# Mutating a minibinder against a Mycoplasmopsis fermentans DNA processing protein

Target, the DNA processing protein (possibly a single domain of it): MQSNCKKEQILLIMKELIIYLSWKYEGNIWKIYEFLKTYKTVAQAKIDEVLNELKQKGIKYITAFDDNFPEILKNYRYSPYVLFYKGNIKILKLLETQNKNEVFIEWDFENKKILFTSLNSKGKSKIIYILDCGFNHLNKKINYKKELYITQFPFQTLPSKINQESSEKLLNCLFTA

Starting binder: SEKMMLVAGLIILIAMFLRKAGALTEEDRKYLAKAYSNLLNGNFTDEDIEEYKEQADKSLEKVKEKYPDEYEYYINQ

Co-folded model of the target and the binder:
Amino acid sequence: MQSNCKKEQILLIMKELIIYLSWKYEGNIWKIYEFLKTYKTVAQAKIDEVLNELKQKGIKYITAFDDNFPEILKNYRYSPYVLFYKGNIKILKLLETQNKNEVFIEWDFENKKILFTSLNSKGKSKIIYILDCGFNHLNKKINYKKELYITQFPFQTLPSKINQESSEKLLNCLFTA
Amino acid sequence: SEKMMLVAGLIILIAMFLRKAGALTEEDRKYLAKAYSNLLNGNFTDEDIEEYKEQADKSLEKVKEKYPDEYEYYINQ
């Protein structure tokens, strides 16, 4: 019982640290690596400021240390360590667990989305949007039943060609696995 | 504590480099599990911290050997 509380506390430290670093370095895993190699720590107050702003903006997240992080991403060498999202996260789980013979999956790089239709879902389509920017640059009403917006980028990040290429690789990983 | 965050960061760093290099073997998983257990119990010394830094450096060298230009590109952005 004491061991479980300590384990949860340590997992929280790891999660909060990687969320903060993803925010600071705009999802750039190499810059995150560079910071970690300085062997410096981050003041908890700075981490709390970022977590509070995410909460205020209604931005949720999953980290590589969460049980619900997509299994396909856990072995992907370009996988982000934090995914920021709005919408129905259960759609991502359905994509991961569905038999390929029981679904139609279509991806569209131009619109940066995966259209997911299960043969067993009575024709109801789900959509996963993979953003090349942070949520500050998304101005759309979200259907929290059928849609999921995911980004590896913190809320402030502007679109760029490098970020577009990274988002396309993430979309390919989620689709082609 | 500050030392706990440092060790947590080192464990994250080692795991990230090994995954990037495609070198996350069963031996590597056992190493990371032991390091995580030591963190949980507070059973780590300054010598352990230096060992974790050495393991992170070794893991990074595997990434640089496999993807030599990728590291330099991203660092210089």

All structures and mutational effects described here are computed, not measured.

## Round 1: M5L

One would expect the M5L variant to bind more weakly than its parent. Met5, in the binder's first helix, lies against target Ile13, Leu17, Thr41 and Val42, whereas leucine reaches only Leu17. A long, flexible side chain probably covers this patch better than a shorter, branched one. The parent is retained.

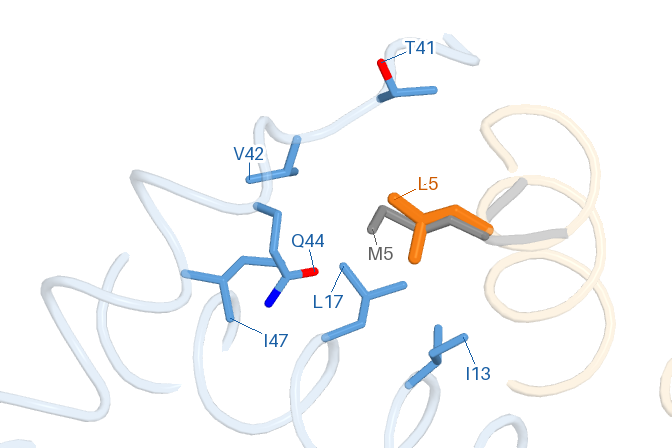
M5L near target Ile13, Leu17, Thr41 and Val42, with the old side chain gray, the new one orange and target residues blue. Here and below, any dashes link polar atoms that lie close in one sampled model; the discussion ignores those that don't recur across predictions.

## Round 2: E70H

The prediction for E70H is a large setback. Glu70, in the binder's fourth helix, rests against target Trp30. With histidine, the complex cannot be modelled reliably, so there are no new contacts to explain the loss. Glutamate stays.

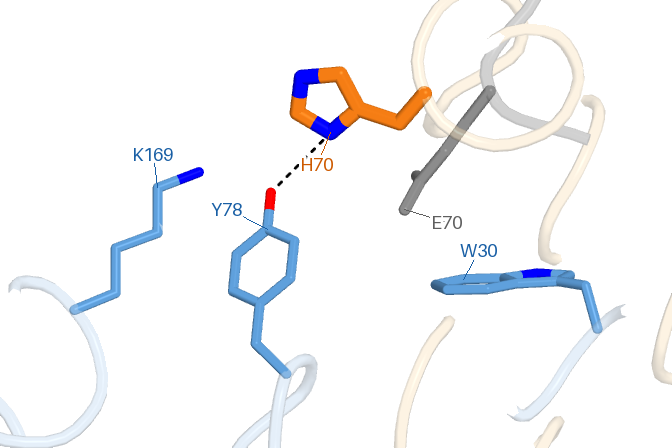
E70H with target Trp30, Tyr78 and Lys169.

## Round 3: I12E

When I12E enters the binder, predicted affinity falls. Ile12, in the first helix, sits among target Met14, Leu36 and Phe65; glutamate loses Leu36. It also brings a charge into nonpolar surroundings, where shedding water is likely to be costly. The mutation is discarded.

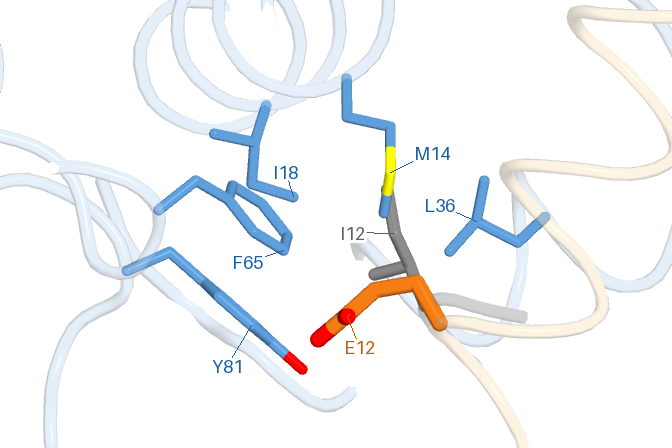
I12E with target Met14, Leu36 and Phe65.

## Round 4: Q77R

Adding Q77R should make little difference to predicted binding. Gln77, the binder's last residue, has no stable contact with the target. Arginine meets target Ile162 and forms a hydrogen bond involving the backbone with target Lys31. These additions bring no clear benefit, perhaps because fixing a mobile chain end has its own cost. The parent is unchanged.

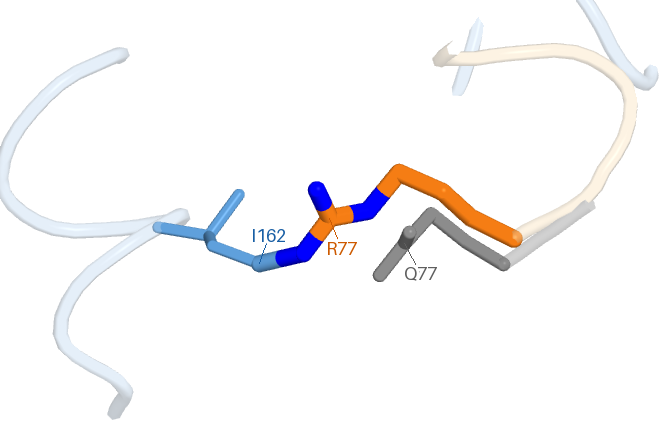
Q77R beside target Ile162.

## Round 5: L6I/I11L/L40Y

The L6I/I11L/L40Y variant is expected to bind more tightly than the parent. In the binder's first helix, residue 6 moves from target Tyr39 to Thr41, and residue 11, previously without a steady partner, grazes target Met14. In the second helix, Tyr40 keeps leucine's contacts with target Lys7 and Ile10 and extends to Lys6.

Binder Lys20 also gains a hydrogen bond to the backbone of target Arg77. Because the mutations arrive together, none can take the credit alone. This variant becomes the parent.

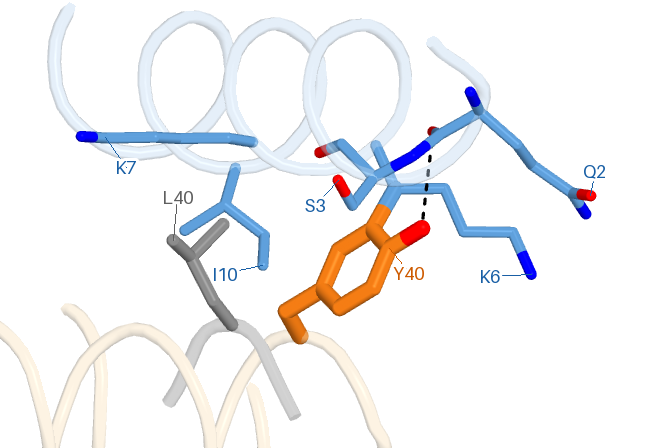
L40Y with target Lys6, Lys7 and Ile10.

## Round 6: A8F

For A8F, the computed result is a large setback. Ala8, in the binder's first helix, only brushes target Ile13 and Met14. Phenylalanine presses against Ile10 and Met14, but binder Met5 loses target Val42 and binder Arg19 loses target Tyr81. The ring may be too bulky for the gap, displacing the helix. Alanine stays.

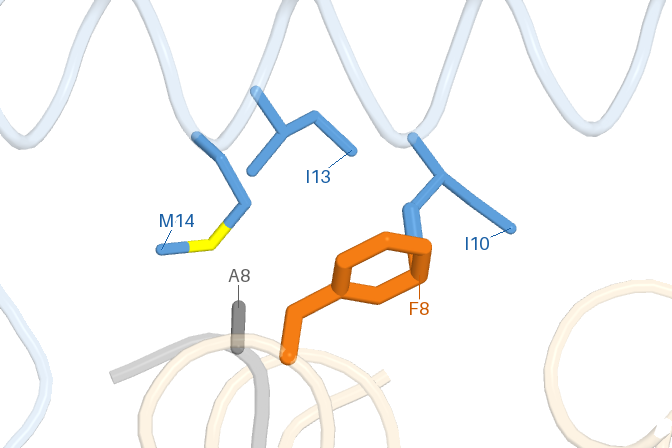
A8F with target Ile10, Ile13 and Met14.

## Round 7: L13Y

With L13Y in the binder, modelled affinity drops. Leu13, in the first helix, touches target Tyr33 and Leu36. Tyrosine keeps Tyr33 but exchanges Leu36 for Lys37, suggesting that its larger, more polar side chain fits the hydrophobic site less well. The parent is retained.

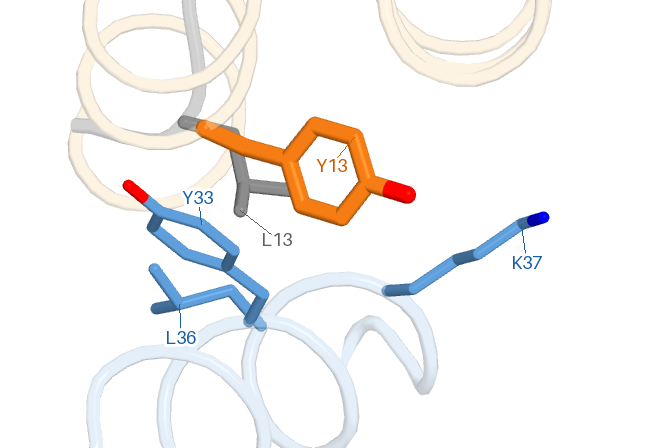
L13Y with target Tyr33, Leu36 and Lys37.

## Round 8: A8M/F17E/Y67D

Adding A8M/F17E/Y67D is predicted to weaken binding. Binder Met8 fills more space than alanine, against target Ile10, Ile13 and Met14. Further along the first helix, Phe17 touches target Trp30 and Tyr33, while glutamate keeps only Tyr33. In a binder loop, Tyr67 lies against target Arg77, whereas aspartate merely skims Arg77 and Tyr78.

As with A8F, binder Met5 loses target Val42, which hints at crowding. The loss of either aromatic ring could also be responsible. All three mutations are dropped.

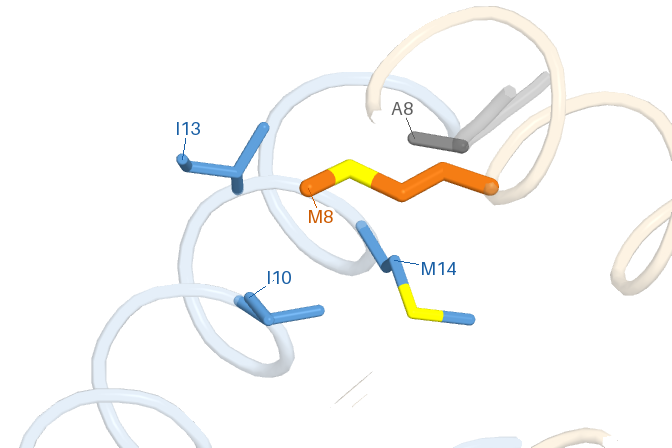
A8M with target Ile10, Ile13 and Met14.

## Round 9: Q77N

One would expect the Q77N variant to bind much more tightly than the parent. Neither glutamine nor the shorter asparagine holds a steady target contact at the binder's tip. Elsewhere, binder Leu11 settles against target Met14, and binder Lys20 reaches target Ile29. These small shifts do not readily explain so large an effect. The variant becomes the parent.

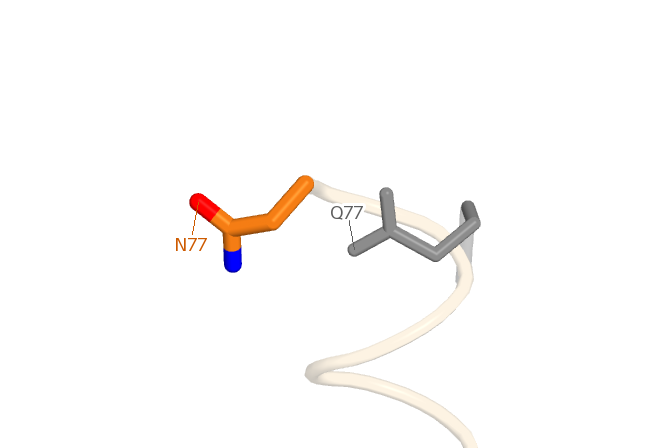
Q77N, with the old binder laid onto the new pose and no target residue near enough to draw.

## Round 10: K20H

In the prediction, K20H is a neutral change. Lys20, in the binder's first helix, touches target Ile29 and hydrogen-bonds to the backbone of target Arg77. Histidine instead lies against Arg77 and Tyr33 and hydrogen-bonds to the latter. One polar anchor apparently substitutes for another. Lysine is kept.

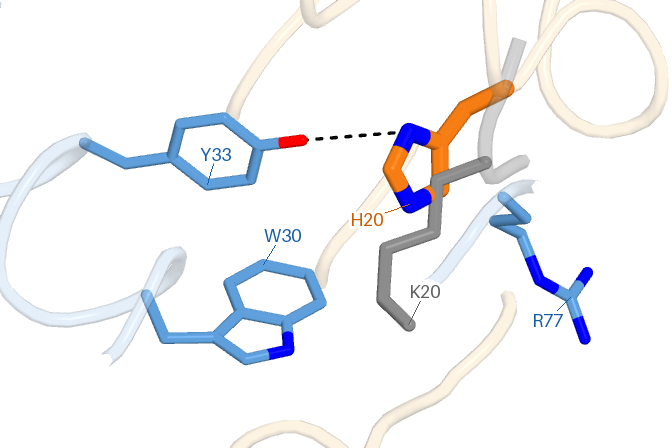
K20H with target Trp30, Tyr33 and Arg77, the old binder laid onto the new pose.

## Round 11: F17N

When F17N enters the binder, predicted affinity falls sharply. Asparagine gives up phenylalanine's contact with target Trp30, although it still touches target Tyr33 and hydrogen-bonds to it. Binder Leu11 also loses target Met14, and binder Ile12 loses target Leu17 and Ile18. A polar amide may be poorly suited to this aromatic surface, even with a hydrogen bond. The mutation is discarded.

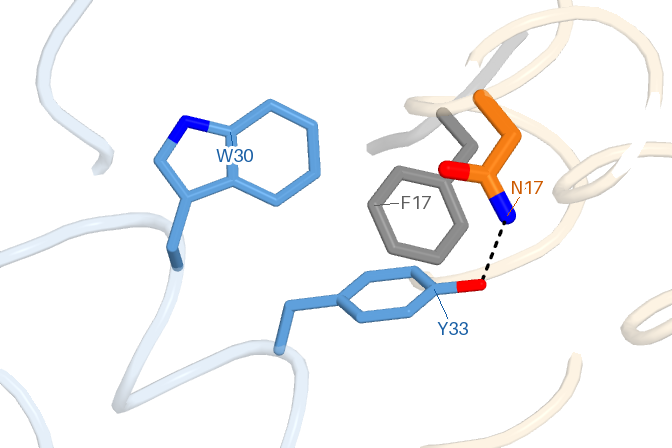
F17N with target Trp30 and Tyr33.

## Round 12: L39K

Adding L39K should leave modelled binding about the same. Leu39, in the binder's second helix, touches target Ile10, while lysine finds no lasting partner. Binder Val7 picks up Ile10, which may compensate. The parent is unchanged.

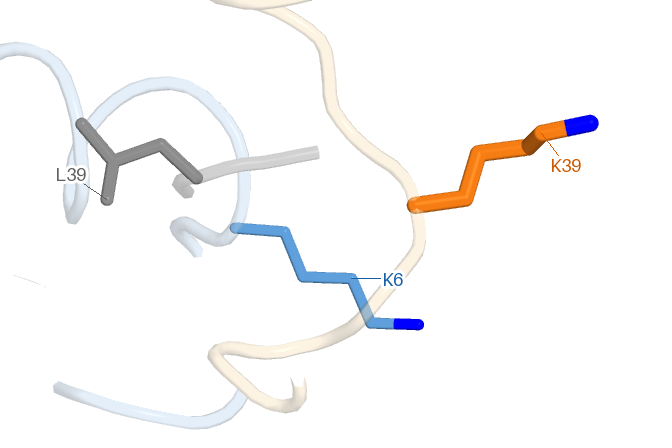
L39K near target Lys6, with the old binder laid onto the new pose.

## Round 13: F17P

The F17P variant is expected to bind more tightly than the parent. Proline keeps target Tyr33 and loses Trp30. Binder Met5 gains target Ile13, binder Leu13 gains target Lys37, and binder Met16 gains target Phe65.

The losses at Trp30 and at binder Leu11 and Ile12 match those of F17N, so they cannot alone explain that earlier result. Proline may be favored because it is compact and nonpolar, or because it alters the helix, which it cannot hydrogen-bond into normally. This variant becomes the parent.

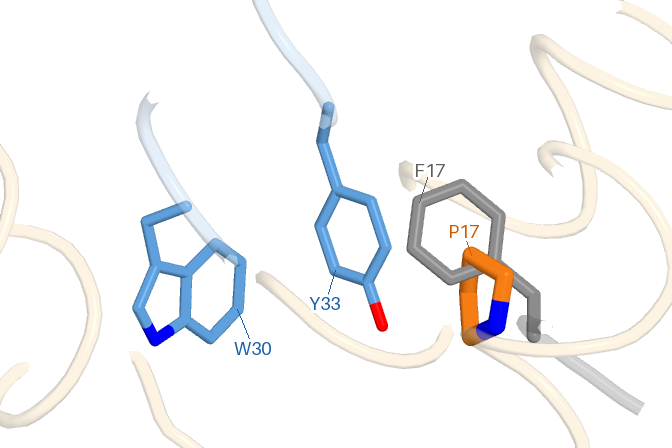
F17P with target Trp30 and Tyr33.

## Round 14: L60Y/Y67R/I75V

The prediction for L60Y/Y67R/I75V is a large setback. In the binder's third helix, Tyr60 keeps leucine's contacts with target Tyr33 and Lys37, adds Trp30 and hydrogen-bonds to Glu34. However, binder Arg67 puts a positive charge beside target Arg77, where tyrosine was neutral. In the fourth helix, shortening Ile75 to valine forfeits target Trp30 and Lys31.

Binder Lys20 also loses its hydrogen bond to the Arg77 backbone. Repulsion and lost packing are plausible causes, but they cannot be separated here. The parent is retained.

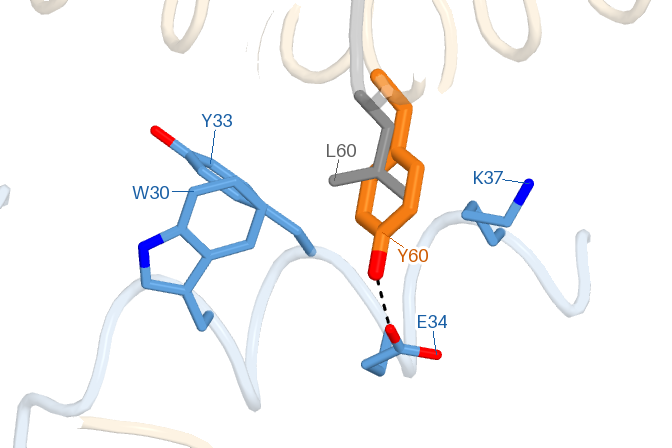
L60Y with target Trp30, Tyr33, Glu34 and Lys37.

## Round 15: Y40L

With Y40L restoring the original residue, predicted affinity holds. Tyrosine and leucine both touch target Lys7 and Ile10, so the aromatic ring appears dispensable in this parent. Tyrosine is kept.

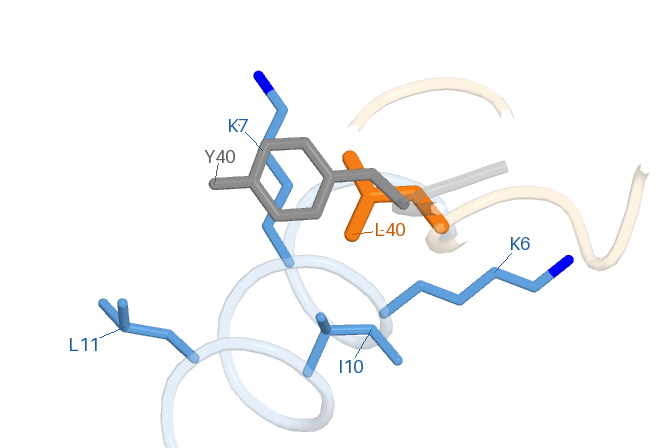
Y40L with target Lys6, Lys7, Ile10 and Leu11.

## The resulting design

The best design carries L6I/I11L/F17P/L40Y/Q77N and is predicted to bind much more tightly than the starting binder, with a confidently modelled interface.

Final binder: SEKMMIVAGLLILIAMPLRKAGALTEEDRKYLAKAYSNLYNGNFTDEDIEEYKEQADKSLEKVKEKYPDEYEYYINN

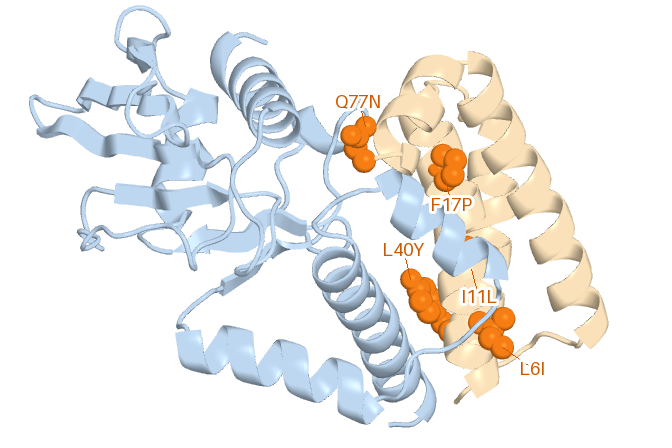
The final complex, with the target pale blue, the binder pale orange and the mutated side chains as orange spheres.

## What the predictions favor

The predictions favor closely fitted nonpolar side chains along the binder's first helix: methionine at 5 for target Ile13, Leu17, Thr41 and Val42; isoleucine at 12 for target Met14, Leu36 and Phe65; and leucine at 13 for target Tyr33 and Leu36. Position 8 does best as a small alanine. At 17, beside target Tyr33, proline is preferred to phenylalanine.

A second patch centers on target Trp30 and Arg77. In the final model, binder Glu70 hydrogen-bonds to Trp30 and forms a salt bridge with Arg77. Binder Tyr71, Tyr74 and Ile75 also meet Trp30, and binder Tyr67 rests on Arg77. Asparagine is favored at binder position 77, where it now touches target Ile162, though the reason for its advantage is unclear. Binder positions 20, 39 and 40 tolerate the alternatives tried.

The predictions argue against leucine at 5, aromatic bulk at 8 or 13, a negative charge at 12, asparagine at 17 and histidine at 70. They also suggest caution over charges at 67 and a shorter side chain at 75, although those changes were tested only in combinations.